# Designing a minibinder against a kainoid synthase

A surface that mixes nonpolar side chains with exposed backbone poses a double problem: a binder must cover the hydrocarbon without crowding it, and must replace the hydrogen bonds that the backbone would otherwise make with water. The surface here belongs to the Fe2OG dioxygenase domain of the alpha-ketoglutarate-dependent kainoid synthase from Pseudo-nitzschia multiseries.

Target sequence: TINSKKMFFTNRIYPQAEPSDEEEITHRLVPHLDTSFITLANQVPADNGFQGLFVETGDGKKVKVPGIRNSYLVFIGQSLSYLTKNYLPSALHGVDKPPSDLFEGSERSSLITFYEP

Starting binder, 94 residues: SNRIRILRILYDEDTPILEFFLDEGGEVRRVRIEGVPGVDGIEELLERVKDDPEASVAAHIYAIAMLLYAGDEDSLERAEEVYEELRELVEELQ

Modelled complex:
Amino acid sequence: TINSKKMFFTNRIYPQAEPSDEEEITHRLVPHLDTSFITLANQVPADNGFQGLFVETGDGKKVKVPGIRNSYLVFIGQSLSYLTKNYLPSALHGVDKPPSDLFEGSERSSLITFYEP
Amino acid sequence: SNRIRILRILYDEDTPILEFFLDEGGEVRRVRIEGVPGVDGIEELLERVKDDPEASVAAHIYAIAMLLYAGDEDSLERAEEVYEELRELVEELQ
């Protein structure tokens, strides 16, 4: 049965070159799997055109997933993957760090909803 | 076999589109279903794609997402029913 709904707002602003504190930062959001059943994401693209969201294929290739106005992404979470015996593999995804020449205007936002079984 | 990784629902003013990505042995192919309805038209969508297994899987996932998003009691009950249909479909495809 449908279990719970969780609303999650993320708004990150990168209008300036952010010093990595002493550590090399490679991602705005490190690659991960959602533990949800389904994750629904509405993406607002960056003003300067930066597109940082990616999904990895089963053989480890990164595929860029552009943010498009008036669209939703549906990610398959680990719960649904388990329940379908991995017929629907969960989507490993993350957000790249913008290149330094695109820091200005690279902020993006998303509305994320997690559905749990 | 090919596995769907993510789906995208593209709205425009006239013709909403369901787009999904298939992982075909490391190559990703985009497939589109045009004219996807809102919650009230889910049964028509499922019938329209019933003979295309990959489109049918994607449409069931879309239907579940839309019904969960609608969130009322009837939609949640229907989402559970669509999920069971998806499970049966996946079992047949494996």
């Amino acid at each position: 049965t449908i279990n719970s709904k969780k609303m999650f707002f993320t708004n990150r602003i990168y209008p300036q070159a952010e010093p990595s504190d002493e550590e090399e930062i490679t991602h705005r959001l490190v690659p991960h799997l959602d533990t949800s059943f389904i994750t629904l994401a509405n993406q607002v693209p960056a003003d300067n055109g930066f597109q940082g969201l990616f999904v990895e294929t089963g053989d480890g290739k990164k595929v860029k997933v552009p943010g498009i106005r008036n669209s939703y992404l549906v990610f398959i979470g680990q719960s649904l993957s388990y329940l379908t015996k991995n017929y629907l593999p969960s989507a490993l995804h993350g957000v790249d760090k913008p290149p330094s020449d695109l820091f200005e205007g690279s902020e993006r936002s998303s509305l994320i909803t997690f559905y749990e079984p | 076999s090919n596995r769907i990784r993510i789906l995208r629902i593209l709205y425009d003013e006239d013709t909403p589109i369901l787009e999904f990505f298939l992982d075909e042995g490391g190559e990703v192919r985009r497939v589109r279903i045009e004219g996807v309805p809102g919650v009230d038209g889910i049964e028509e969508l499922l019938e329209r794609v019933k003979d295309d297994p990959e489109a049918s899987v994607a449409a069931h996932i879309y239907a579940i997402a839309m019904l969960l998003y609608a969130g009322d009691e009837d939609s949640l009950e229907r989402a559970e029913e669509v999920y069971e249909e998806l499970r049966e479909l996946v079992e047949e495809l494996q």

All structures and outcomes below come from computation, not from binding measurements. In the starting model, the binder's first strand pairs with the target's backbone, while its second and third helices lie against nearby side chains. Every mutation is in the binder, and each variant is built on and compared with the baseline, the best design so far.

Variant 1. I4Y replaces a loop isoleucine that only grazes target Ile76, Leu88 and Pro89. The mutation is predicted to destabilize the complex. Tyr4 reaches target Val55, Thr57 and Ala91, but binder Arg5 leaves target Pro89 and binder Ile6 leaves target Val65. Accommodating the ring may cost the loop more than it gains.

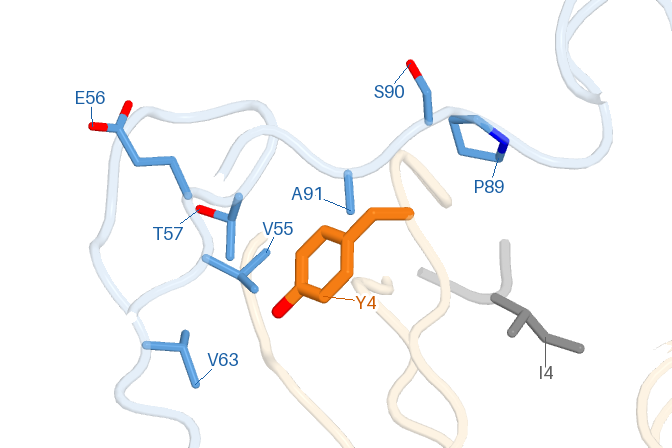
I4Y near target Val55, Thr57 and Ala91, with the old binder laid onto the new pose; the old side chain is gray, the new one orange and the target blue. The close-ups each come from a single predicted structure, whose polar contacts are dashed; the description keeps to bonds found in a majority of the models.

Variant 2. I61F alters a second-helix residue that rests against target Leu88. Predicted binding is much weaker. Phe61 contacts target Ile38, Val74, Ile76 and Leu80 instead. These are chemically suitable partners, so the likely fault is shape: a rigid ring may not fit where a branched aliphatic chain does.

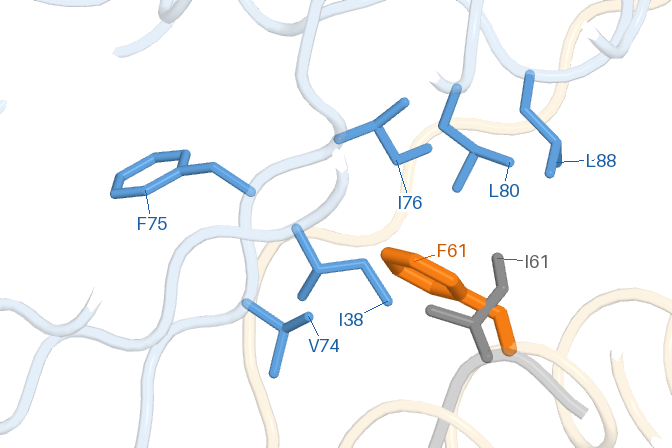
I61F among target Ile38, Val74, Ile76, Leu80 and Leu88.

Variant 3. I61Y+Q94M changes the same isoleucine and the terminal glutamine, which touches target Tyr87 and hydrogen-bonds to the backbone of target Thr84. The modelled interaction gets weaker. Tyr61 meets target Val74 and Ile76, while Met94 lies against target Lys85 without the hydrogen bond. Either the ring or the lost bond could be responsible.

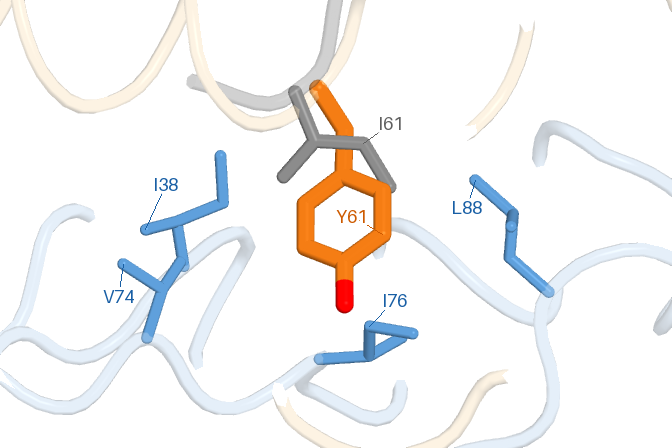
I61Y with target Ile38, Val74, Ile76 and Leu88.

Variant 4. A79M lengthens a third-helix residue that has no lasting contact with the target. It is predicted to be damaging. Met79 reaches target Tyr115, but binder Arg3 loses packing against target Tyr87, and binder Ile6 against target Val65 and Phe75. A local gain seems to disturb the fit elsewhere.

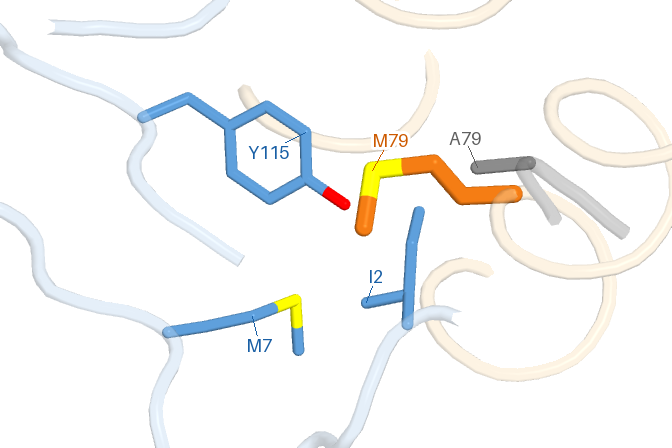
A79M with target Ile2, Met7 and Tyr115.

Variant 5. I61Q puts an amide in place of the isoleucine beside target Leu88. Predicted binding is far weaker, and the model finds no reliable arrangement of the complex. No new contacts can be assigned, but burying a polar group among nonpolar side chains would plausibly be costly.

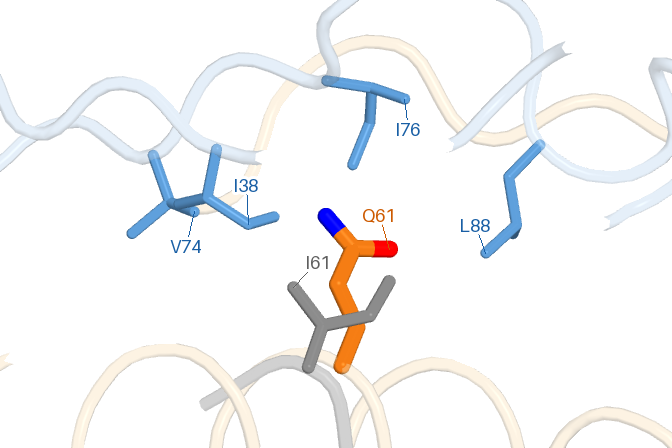
I61Q with target Ile38, Val74, Ile76 and Leu88.

Variant 6. I4H returns to the loop residue at the fringe of target Ile76, Leu88 and Pro89. The modelled interaction weakens. His4 merely brushes target Tyr87, Leu88 and Pro89, and binder Ile6 loses target Val65 and Phe75. Like tyrosine, this ring appears to unsettle its neighbors in the loop.

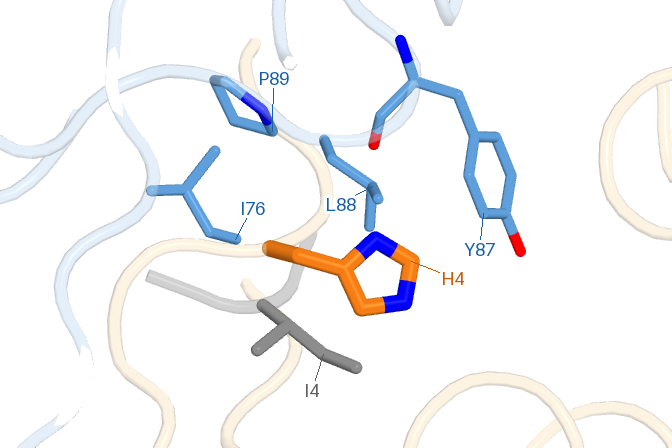
I4H with target Ile76, Tyr87, Leu88 and Pro89.

Variant 7. Y11F+Y69L replaces two tyrosines. Binder Tyr11 pairs its backbone with target Asn70 and lies against that residue and Tyr72; binder Tyr69 touches target Leu40. The pair is predicted to stabilize the complex and becomes the baseline. Phe11 keeps its predecessor's contacts, so the hydroxyl seems dispensable, while Leu69 touches target Tyr72 as well as Leu40. Less polar side chains may suit this patch, though neither mutation can be credited alone.

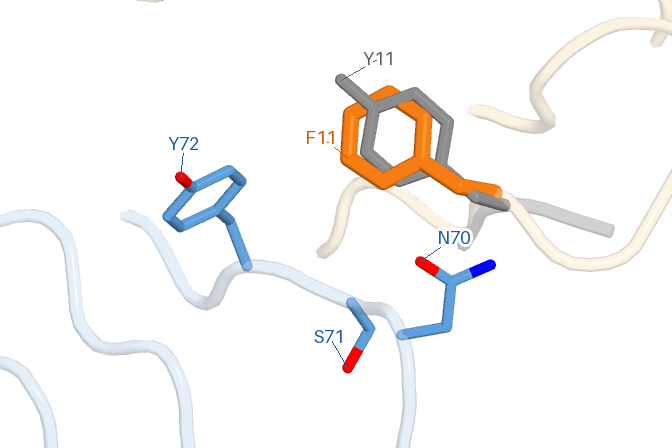
Y11F with target Asn70, Ser71 and Tyr72.

Variant 8. L68F+L86Q changes binder Leu68, which contacts target Ile2, Ile38 and Tyr115, and binder Leu86, which lightly touches target Leu88. The combination is predicted to be severely damaging. Phe68 exchanges target Ile2 for Phe37 and adds a backbone hydrogen bond to Tyr115; Gln86 has no persistent partner. Excess bulk at 68 and lost hydrophobicity at 86 are both possible causes.

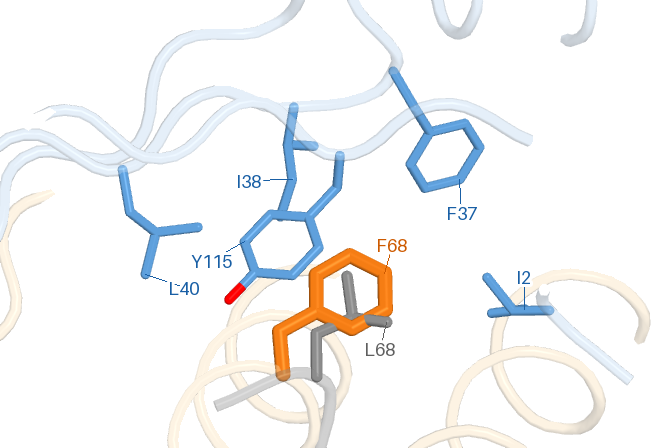
L68F with target Ile2, Phe37, Ile38, Leu40 and Tyr115.

Variant 9. R5A+E91S shortens binder Arg5, which leans on target Pro89, and binder Glu91, which has no regular target partner. Predicted binding is weaker. Ala5 only skims the surface and Ser91 stays unengaged, while binder Asp23 loses its hold on target Thr57 and Gly58. The arginine's long stem may have helped to seat this region.

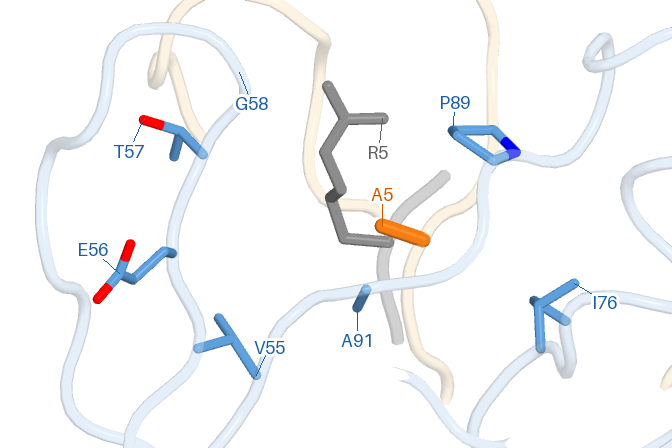
R5A with target Thr57, Gly58, Ile76, Pro89 and Ala91.

Variant 10. R8M replaces a first-strand arginine that hydrogen-bonds to the backbone of target Pro66 and contacts target Ile68 and Leu73. It is predicted to be advantageous and is carried forward. The binder shifts, placing Met8 against target Val55, Val65, Leu73 and Phe75, and binder Ile4 gains a backbone hydrogen bond with target Tyr87. Removing the bulky charged group probably lets the strand settle against this nonpolar patch.

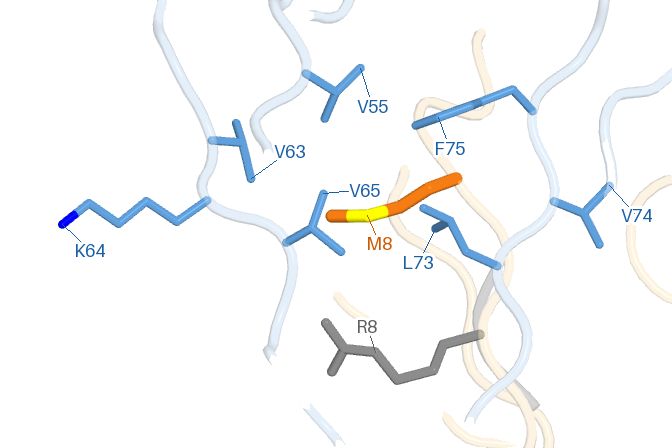
R8M near target Val55, Val65, Leu73 and Phe75, with the old binder laid onto the new pose.

Variant 11. R3N+F11H alters binder Arg3, which lies along target Asn86, Tyr87 and Pro89, and binder Phe11, which now touches target Leu40 and Tyr72 and pairs with the latter's backbone. The pair is predicted to destabilize the complex. The binder moves again: Asn3 just reaches target Pro89, His11 just reaches target Ser71, and the backbone bond from binder Ile4 disappears. Both smaller polar residues seem to give up useful packing.

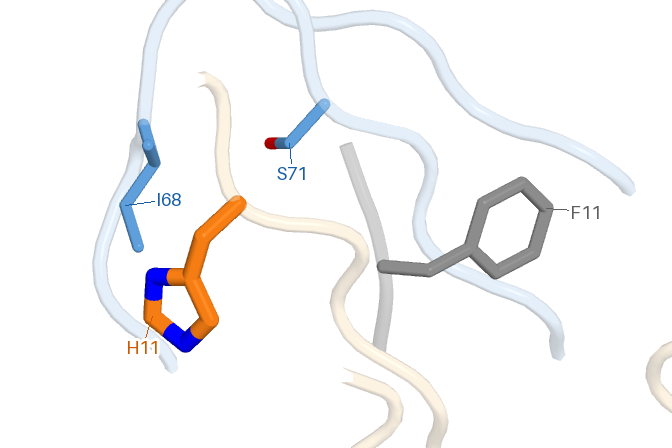
F11H near target Ile68 and Ser71, with the old binder laid onto the new pose.

Variant 12. M8A+Y83L trims binder Met8, which contacts target Val55, Val65, Leu73 and Phe75, and binder Tyr83, which contacts target Phe37. The modelled interaction gets stronger, giving a new baseline. Ala8 retains only target Phe75, and the binder's new Leu83 touches the target's Phe37 and Leu83. Binder Ile61, Ile64 and Leu68 all gain contact with target Ile38. Reduced bulk may let the helices sit closer, although the two contributions cannot be separated.

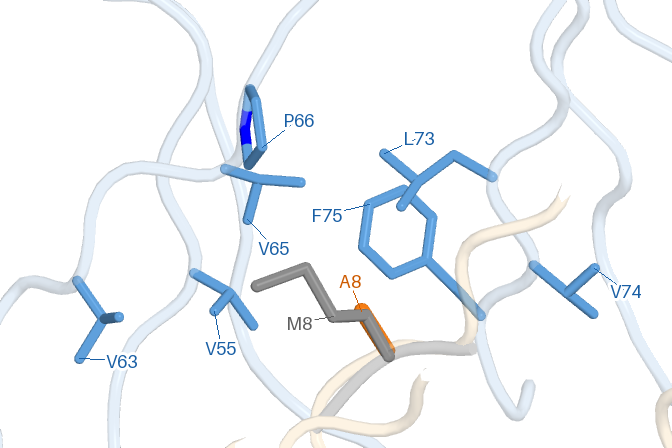
M8A with target Val55, Val65, Leu73 and Phe75.

Variant 13. L10F+E80D changes binder Leu10, loosely adjacent to target residues including Pro66, Ile68 and Leu73, and binder Glu80, which touches target Pro117 and makes a backbone hydrogen bond to target Tyr115. Predicted binding is weaker. Phe10 engages target Pro66, Ile68, Ser71 and Leu73, and Asp80 forms a salt bridge with target Lys6, while binder Phe11 loses target Leu40. These mostly attractive changes do not readily explain the result.

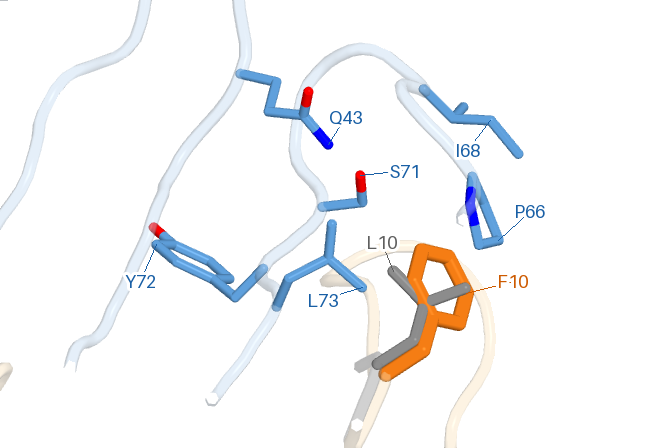
L10F with target Pro66, Ile68, Ser71 and Leu73.

Variant 14. R3L+F21L replaces binder Arg3, against target Tyr87 and Pro89, and binder Phe21, which grazes target Val63, Lys64 and Pro66. Together they are predicted to be damaging. Leu3 keeps the same partners and Leu21 remains peripheral, near target Val65. The contacts offer no clear cause.

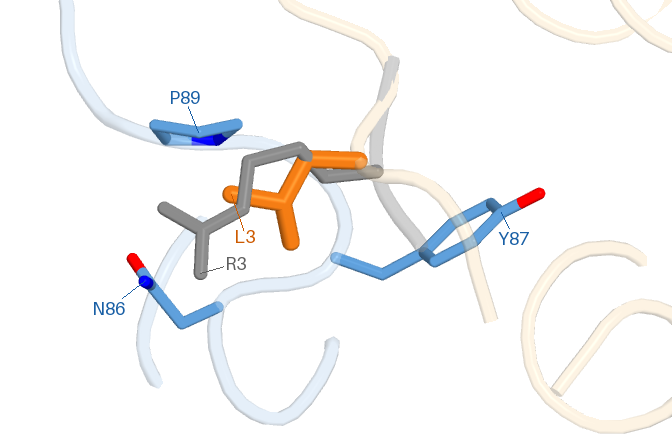
R3L with target Asn86, Tyr87 and Pro89.

Variant 15. I4Y+I9A alters two residues that make backbone hydrogen bonds: binder Ile4 with target Tyr87, where it also contacts Tyr87 and Leu88, and binder Ile9 with target Val74. The modelled interaction gets weaker. Ala9 keeps its bond and touches target Val74, but Tyr4 loses its bond and most of its packing. This agrees with the earlier rings at position 4, though I9A may contribute.

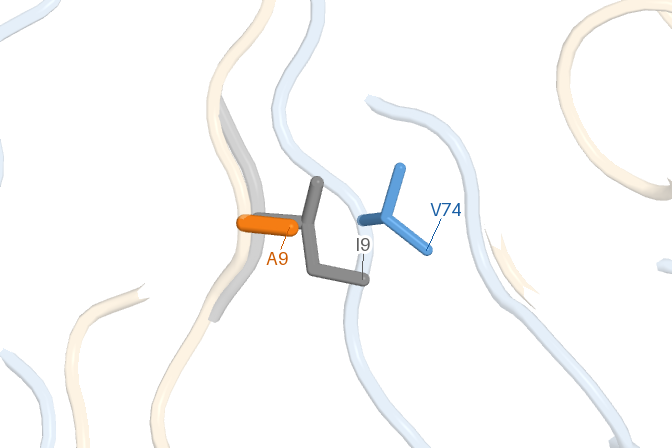
I9A with target Val74.

Variant 16. I6V+L68R changes binder Ile6, in faint contact with target Ile76 and Pro89, and binder Leu68, set against target Met7, Ile38 and Tyr115. The pair is predicted to destabilize the complex greatly. Val6 engages target Ile76, but Arg68 keeps only Tyr115, and binder Ile61 and Ala65 lose target Ile38 and Leu40, respectively. A long charged chain in this nonpolar region is the likelier culprit, though it is not tested alone.

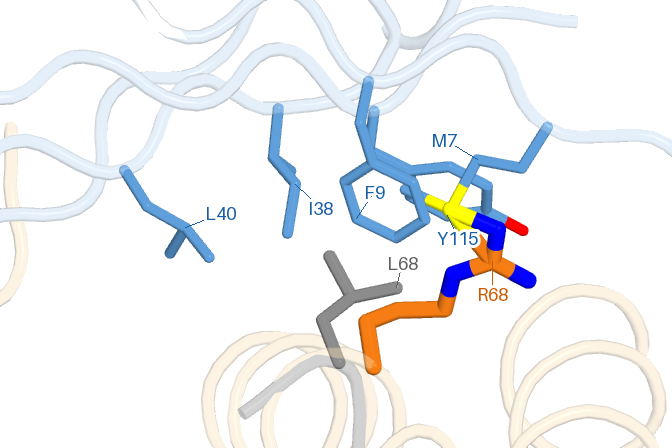
L68R with target Met7, Phe9, Ile38, Leu40 and Tyr115.

Variant 17. F11L+A79D replaces binder Phe11, which spans target Leu40 and Tyr72, and binder Ala79, at the edge of target Tyr115. Predicted binding is weaker. Leu11 keeps its backbone pairing and contact with target Tyr72 but loses Leu40, while Asp79 hydrogen-bonds to target Tyr115. The new bond may not repay the lost packing and the cost of desolvating a carboxylate.

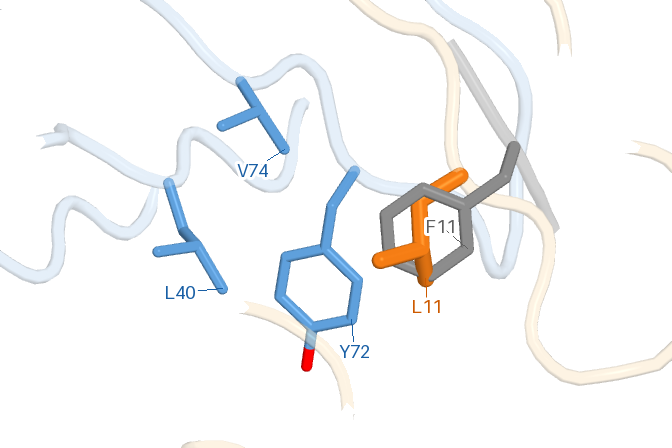
F11L with target Leu40, Tyr72 and Val74.

The best design is variant 12, which differs from the start by R8A+Y11F+Y69L+Y83L. Its predicted binding is much stronger than the starting design's, and its interface is modelled with confidence.

Final binder: SNRIRILAILFDEDTPILEFFLDEGGEVRRVRIEGVPGVDGIEELLERVKDDPEASVAAHIYAIAMLLLAGDEDSLERAEEVLEELRELVEELQ

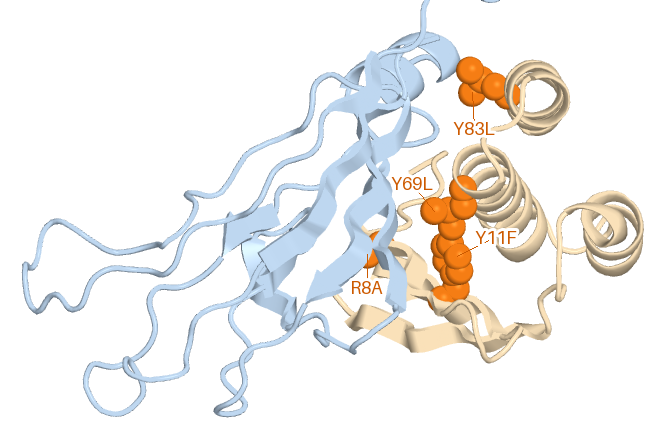
The final complex, with the target pale blue, the binder pale orange and side chains that differ from the start as orange spheres.

For this target, the predictions favor backbone pairing supported by compact nonpolar side chains. Binder Ile4, Ile9 and Phe11 hydrogen-bond through their backbones to target Tyr87, Val74 and Tyr72, respectively. Position 4 does better with isoleucine than with a ring. Position 8, facing target Phe75, favors an uncharged nonpolar residue, and alanine suffices in combination with binder Leu83. Phenylalanine at 11 covers target Leu40 and Tyr72, a reach that histidine and leucine lack in the models.

On the helices, the predictions favor aliphatic residues: binder Ile61 against target Ile38 and Ile76, binder Leu68 against target Met7, Ile38 and Tyr115, binder Leu69 against target Leu40 and Tyr72, and binder Leu83 against target Phe37. At the rim, binder Arg3, Arg5 and Gln94 are worth retaining around target Thr84, Tyr87 and Pro89, although they are only ever changed alongside other residues.

The predictions argue most clearly against aromatic or polar residues at binder position 61 and, on evidence from paired mutations, against bulk or charge at 68. They also discourage enlarging Ala79. A new contact, even a salt bridge, is no assurance of stronger predicted binding unless the rest of the interface stays well seated.